# Designing a minibinder for an Arthrobacter DUF1326 protein

The target is a DUF1326 domain-containing protein from an unclassified Arthrobacter.

Target sequence: MPADNDRCNAALAFHVRRGEINGVDVGGLNVCVVADTPAVMGEGGWKVGVLMDAAASPEQAEALGKVFGGQLGGPMEGLGPLIGEMLGMESREFTYADEGRGHSVRIGGAVDMAVEDFVSPLDTTGAGVKVSGAGFPADTLAAGRAITSTVDAFGMAWDNAGKNSFSAPFAWSA

Starting binder: RFSIDYDFFVAYPINDNDIEVEVPPRGDGVEIERARLRWNDDGTATITVDYRDDGRSRRLVRTYRPAPRR

The predicted pose of the binder on its target:
Amino acid sequence: MPADNDRCNAALAFHVRRGEINGVDVGGLNVCVVADTPAVMGEGGWKVGVLMDAAASPEQAEALGKVFGGQLGGPMEGLGPLIGEMLGMESREFTYADEGRGHSVRIGGAVDMAVEDFVSPLDTTGAGVKVSGAGFPADTLAAGRAITSTVDAFGMAWDNAGKNSFSAPFAWSA
Amino acid sequence: RFSIDYDFFVAYPINDNDIEVEVPPRGDGVEIERARLRWNDDGTATITVDYRDDGRSRRLVRTYRPAPRR
């Protein structure tokens, strides 16, 4: 049974390797969805804000905003009924890095998040540890730990350093 | 219409205390029977792997300490 004052808060970082939205190329750009939800997430009432990569042109930002706002179908549309408050969208400078078993993003003044995937106990050469059944954004995610995870955005602030991390490459289309 | 390929990651504030995970076998003759991830009260994480190694049942337990801050 969840306590009413326990919250689930996360910054979901997305780095687009390549992509096209209604004819607009968005490869290389980043989006971060900042969410504060009940501990039982299916109860809805989520507070959600979107951080958009300042490197995006106006056309690119509009296109990404439609996908991550759930307007074009895809997995973000499925989250729509759970959102109780859309806190807005802000443009910020992103610095993203992929270090194989680790990922990081710094979003100017709002997010500092770095994660490191666990190495399998049986394989010190780099094999990972996976969790299946996650459901969003993909079923199978690499398990790890946050090295840093500070958020200060949309009137929300937290620090999840040392907690679970999950990561995967994935693709959306609609 | 859209199509995007992306890298995703998140730090999640609620730890599951004991979940099943997948680890690849290492080497011929190794077969994974089960593996579990447990988050401990002190903030460490423990992965326990039950496996067979050339027909003998074995267990490996590894506790992962927090990484140093960068």

Every structure and outcome here is a computed prediction, with no binding measured.

## 1. Y12F and Y64N

The variant with binder edits Y12F and Y64N is predicted to bind about as tightly as the running best, here the starting design. Loop residue 12 keeps its backbone hydrogen bond to target N164 while trading contact with target F166 for A10. In the fifth strand, N64 still meets target F118 but loses the tyrosine's hydrogen bonds to V119 and R145. Those bonds seem dispensable in this combination. Neither edit is kept.

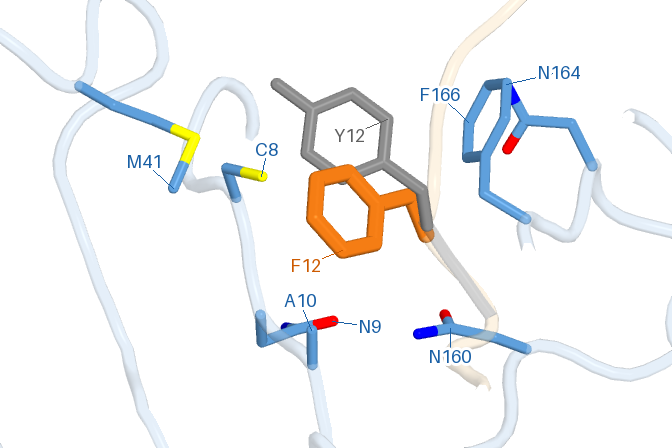
Y12F near target C8, A10, N164 and F166, with the old side chain gray, the new one orange and target residues blue. The close-ups each come from a single predicted structure, whose polar contacts are dashed; the text counts only contacts that most of the models share.

## 2. V21K, V49D and R69H

With V21K, V49D and R69H, predicted binding comes out weaker than for the running best. Binder V21, in a loop, and V49, in the fourth strand, lie against target V129 and L122 respectively. Their charged replacements give up these hydrophobic contacts, which plausibly outweighs a new hydrogen bond from H69 to target E116. The edits are dropped.

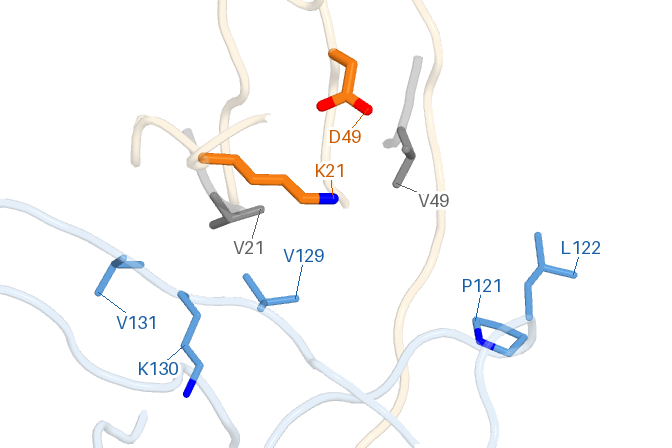
V21K and V49D with target P121, L122, V129, K130 and V131.

## 3. F2L, A11N and L60S

Per the model, combining F2L, A11N and L60S probably leaves recognition of the target intact. Binder F2, early in the first strand, fills a site lined by target I21, V67, L72 and W172; of these, leucine reaches only W172. S60 loses target P121. Meanwhile, binder N11 gains hydrogen bonds to target A11, S149 and N164, so gains may be masking losses. The running best stands.

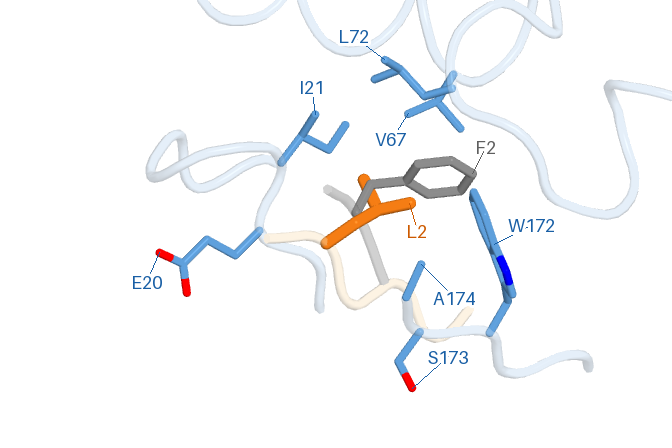
F2L among target I21, V67, L72, W172 and A174.

## 4. Y6L and D54N

Computed against the running best, Y6L with D54N is positive for binding. In the first strand, L6 retains the tyrosine's contacts with target F14, F170 and W172. It gives up target P137, A171 and a hydrogen bond to W172, but reaches V16. A smaller, wholly nonpolar side chain may fit this hydrophobic site better. Loop residue 54 has no lasting target contact either way, making Y6L the likelier cause, though it is not tested alone. Both edits are carried forward.

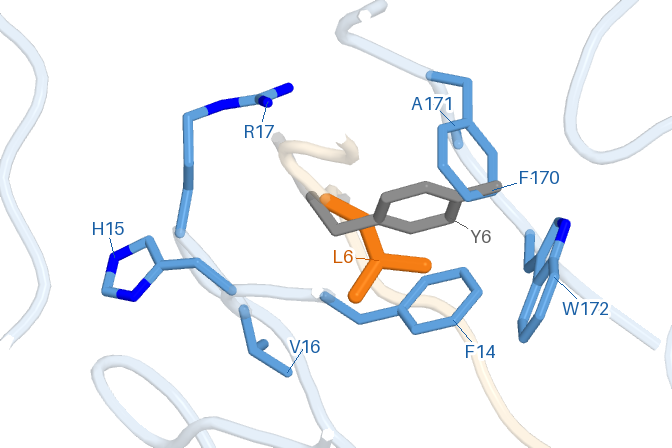
Y6L with target F14, V16, F170 and W172.

## 5. I19V, I47A and R65K

The likely effect of I19V, I47A and R65K is that binding gets neither stronger nor weaker. Binder V19 only grazes target V131, and A47 keeps target P121 but loses V129, so some trimming of the second and fourth strands seems tolerable. Residue 65 bonds to target R145 through its own backbone, which lysine supplies equally well. None is retained.

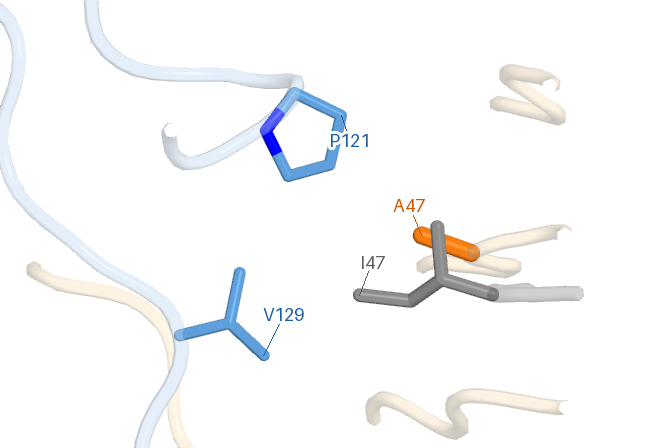
I47A beside target P121 and V129.

## 6. S3R and D5Y

What is modeled here is S3R with D5Y, and the pair appears to enhance binding. Both first-strand positions keep their backbone pairing with the target, and R3 adds contact with target S173. Y5 sacrifices the aspartate's salt bridge to target R18, but lies along R17 and R18 and extends to A171. Broader coverage of the neighboring target strands may be worth more than that charge pair. Both edits join the running best.

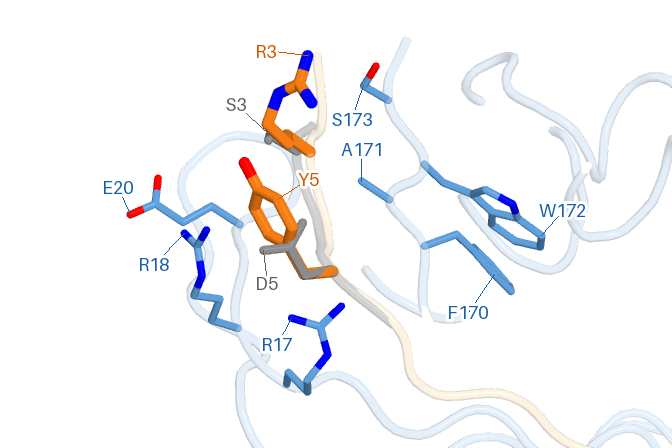
S3R and D5Y with target R17, R18, E20, A171 and S173.

## 7. R3E, P13L and P24W

The R3E, P13L and P24W variant is expected to bind about as tightly as the running best. Binder E3 preserves the arginine's contacts with target E20 and S173, suggesting that charge matters little here. In the loops, L13 gains target F166 and a backbone hydrogen bond to N164, while W24 meets target A127 just as proline does. The edits are set aside.

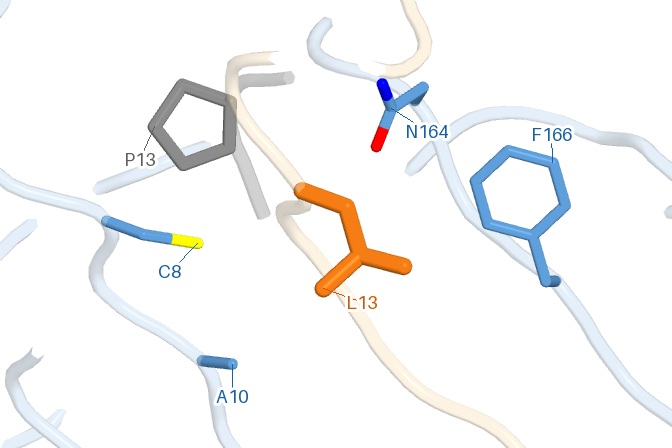
P13L near target N164 and F166, with the old binder superimposed on the new pose.

## 8. L60V and Y64L

With L60V and Y64L, modeled binding comes out weaker than for the running best. In the fifth strand, V60 loses target P121, and L64 keeps target F118 but loses its contact and hydrogen bond with V119. Binder A67 also leaves target I147. Similar losses at 60 and 64 are tolerated separately in variants 3 and 1, so weakening both together may be the problem. Neither edit is kept.

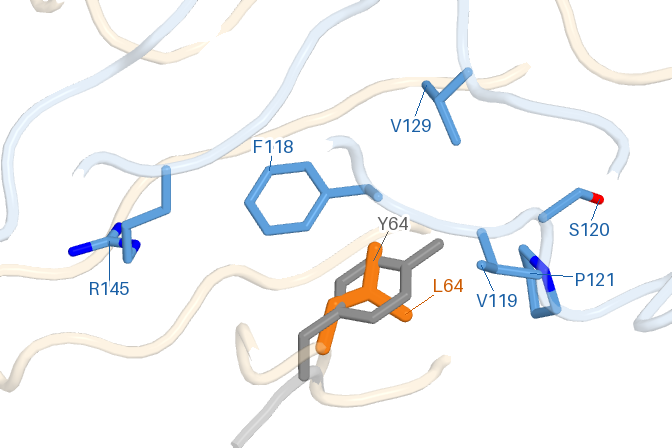
Y64L with target F118, V119, P121 and R145.

## 9. F8D and E22D

Per the model, F8D with E22D probably leaves target recognition unchanged. In the first strand, D8 loses target L12 and S167 but stays against F14, P137 and F170. A charge would normally be costly in such nonpolar surroundings, and the contacts do not clearly explain the tolerance. Loop residue D22 preserves the glutamate's hydrogen bonds to target K130 and S132. The running best is unchanged.

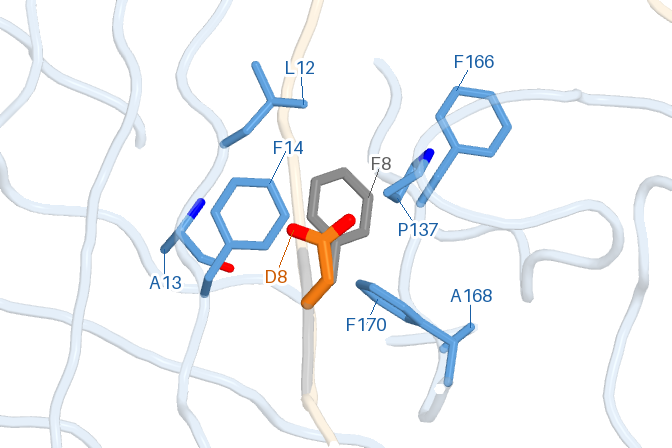
F8D among target L12, F14, P137 and F170.

## 10. Y5W, V23I and R65T

Computed against the running best, the set Y5W, V23I and R65T is flat for binding. Binder W5 covers what tyrosine covers, plus target G19. Loop residue I23 keeps target S120 and V129 and adds L122, while T65 maintains the backbone bond to target R145. Existing interactions survive and extra bulk seems to add little, so the edits are left behind.

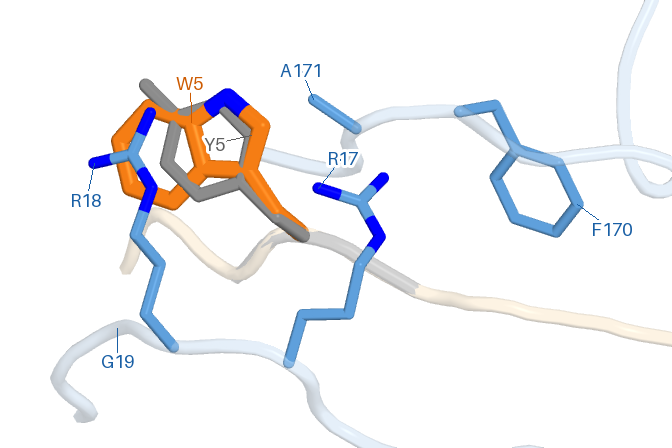
Y5W with target R17, R18, G19 and A171.

## 11. F2S and V23Y

The likely effect of F2S with V23Y is that binding gets weaker. Binder S2 hydrogen-bonds to target N22 but abandons V67, L72 and G73. Y23 trades target V129 for L122, D123 and a hydrogen bond to S120. Leucine at 2 sheds the same contacts without a net penalty in variant 3, so the cost may lie in serine's smallness and polarity, or in the bulk at 23. Both are discarded.

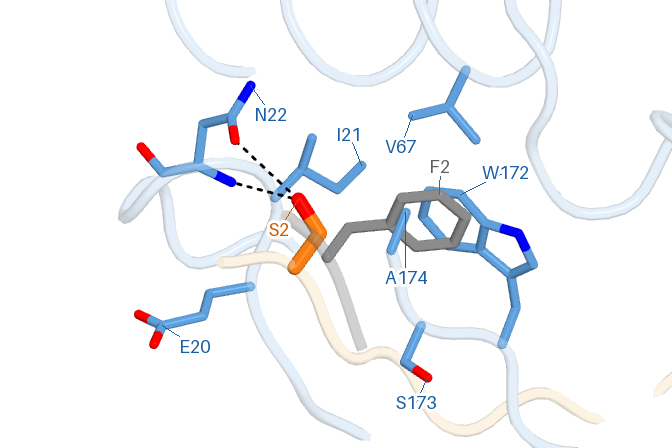
F2S with target I21, N22, V67 and W172.

## 12. Y5A, F9D and P13I

Modeled together, Y5A, F9D and P13I appear to impair binding. Binder F9, in the first strand, occupies a pocket that includes target A13, Y96, H103, V105, M113 and V115. Aspartate hydrogen-bonds to target H103 and S167 but leaves much of the pocket unfilled, a plausible cause of the decline. Binder A5 also loses target A171, while I13 gains K163, so the blame cannot be pinned on one edit. None is kept.

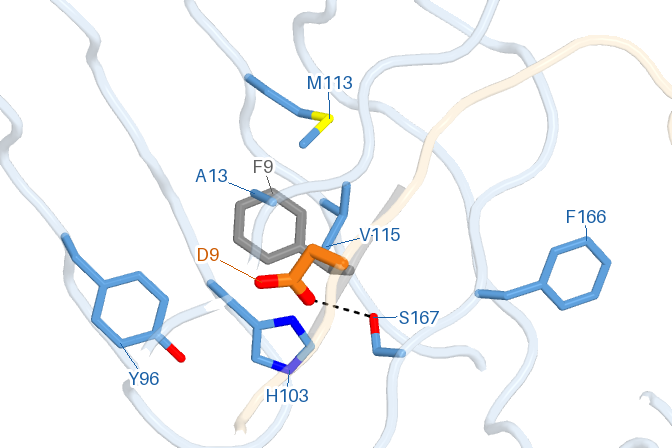
F9D among target A13, Y96, H103, M113, V115 and S167.

## 13. R3Y and A67I

The R3Y and A67I variant is predicted to bind about as tightly as the running best. Binder Y3 adds target A171, and I67, in the tail, adds target R145 alongside I147. Binder L6 and D7 lose some of their hold on target R17, perhaps offsetting the gains. Position 3 again looks permissive, and neither edit is adopted.

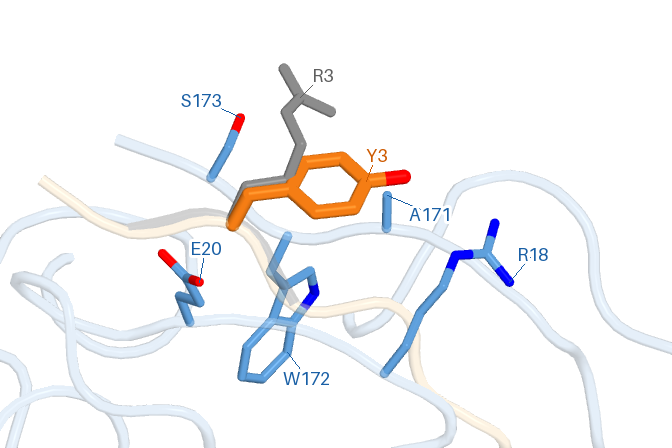
R3Y with target E20, A171 and S173.

## 14. L6I and P66A

With L6I and P66A, computed binding comes out about equal to the running best. Binder I6 keeps target F14, F170 and W172, though it loses V16 and a backbone bond to R17. Either aliphatic isomer seems to suit this site. Tail residue 66 only brushes target R145, before and after. The running best stays.

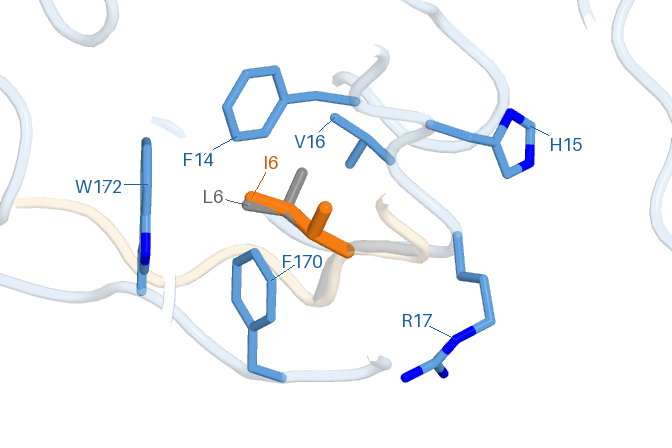
L6I with target F14, V16, F170 and W172.

## 15. V10N, A11T and N40H

Per the model, combining V10N, A11T and N40H probably enhances recognition of the target. At the end of the first strand, N10 keeps valine's contacts with target L12 and F166 and adds a hydrogen bond to the F166 backbone. Binder T11 pairs with the backbone of target A11, hydrogen-bonds to S149 and nestles against M113, A146 and S149. Small polar side chains may thus secure the strand's end without sacrificing packing. Residue 40 makes no stable target contact. All three edits are carried forward.

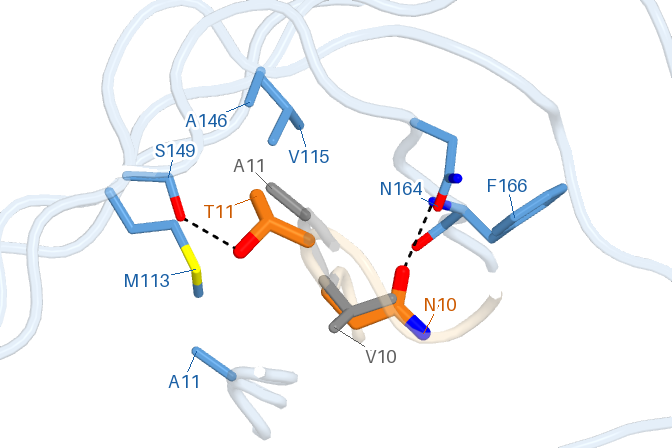
V10N and A11T with target A11, M113, A146, S149 and F166.

## 16. N10Q and P24E

Computed against the running best, N10Q with P24E is negative for binding. Binder Q10 still touches target L12 and F166 but loses the added hydrogen bond, perhaps because its amide sits one carbon farther out. Loop residue E24 loses target A127, a contact that both proline and tryptophan make. Either loss could matter, and both edits are dropped.

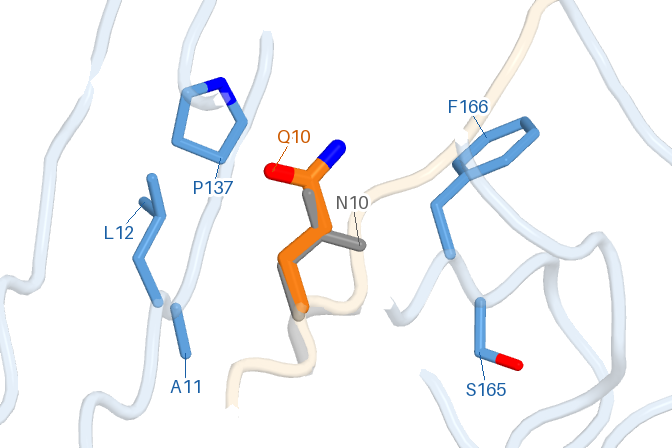
N10Q beside target L12 and F166.

## 17. E22H and A45M

The likely effect of E22H with A45M is that binding gets much weaker. Binder H22 touches target G133 but loses the hydrogen bonds to K130 and S132 that glutamate and aspartate both make. In the fourth strand, M45 keeps target F118 and reaches V129. Binder N10 and Y12 lose contacts too, suggesting a wider shift caused by the lost loop anchor or by crowding from methionine. Neither edit is kept.

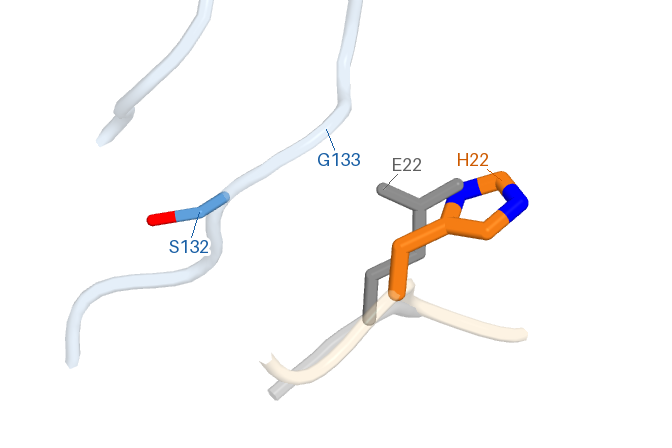
E22H near target S132 and G133, with the old binder superimposed on the new pose.

## 18. V23A and Y51W

What is modeled here is V23A with Y51W, and the pair appears to impair binding severely. Binder A23 loses target S120, and fourth-strand residue 51 goes from grazing target L122 to no stable contact. Binder N10 and Y12 again lose contacts. The local changes seem too small to explain so large a drop, and the edits may disturb the binder's own packing. Both are discarded.

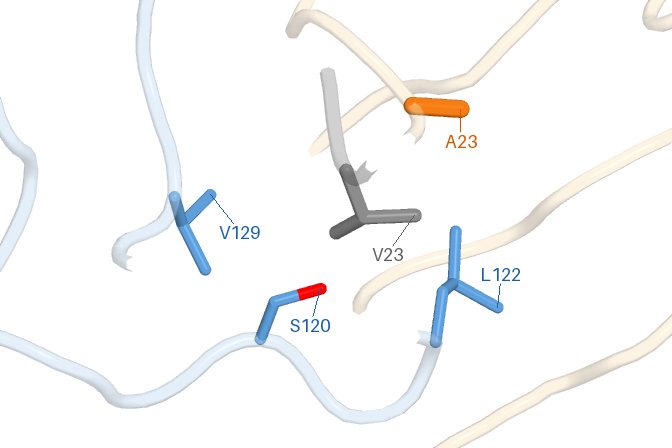
V23A near target S120, L122 and V129.

## What this target wants from a binder

The overall best is variant 15, carrying S3R, D5Y, Y6L, V10N, A11T, N40H and D54N. It is predicted to bind far better than the starting design, with a confidently modeled interface.

Final binder: RFRIYLDFFNTYPINDNDIEVEVPPRGDGVEIERARLRWHDDGTATITVDYRDNGRSRRLVRTYRPAPRR

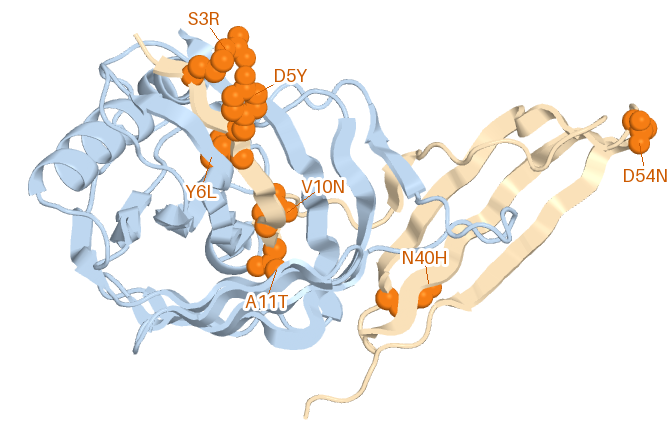
The whole final complex, with the target pale blue, the binder pale orange and side chains that differ from the start as orange spheres.

The predictions favor a first strand that pairs by backbone hydrogen bonds with two target segments, A11 to N22 and N164 to A174. Because edits come in groups, the side-chain preferences are inferences. Along this binder strand, they are a sizable hydrophobe at 2, an aromatic at 5, leucine or isoleucine at 6, and phenylalanine in the pocket at 9. Asparagine at 10 and threonine at 11 supply hydrogen bonds to target F166 and S149. Binder position 3 is permissive, and 8 surprisingly tolerates aspartate.

A second patch covers target F118 to S132. Here the predictions favor an acidic binder residue at 22, valine or isoleucine at 23, nonpolar residues at 21 and 49, and keeping A45 and Y51.

The combinations that fare worse in the model argue against small polar residues at binder positions 2 and 9, glutamine at 10, charges at 21, 24 and 49, and shrinking 60 and 64 together. Above all, they argue against histidine at 22 with methionine at 45, and alanine at 23 with tryptophan at 51.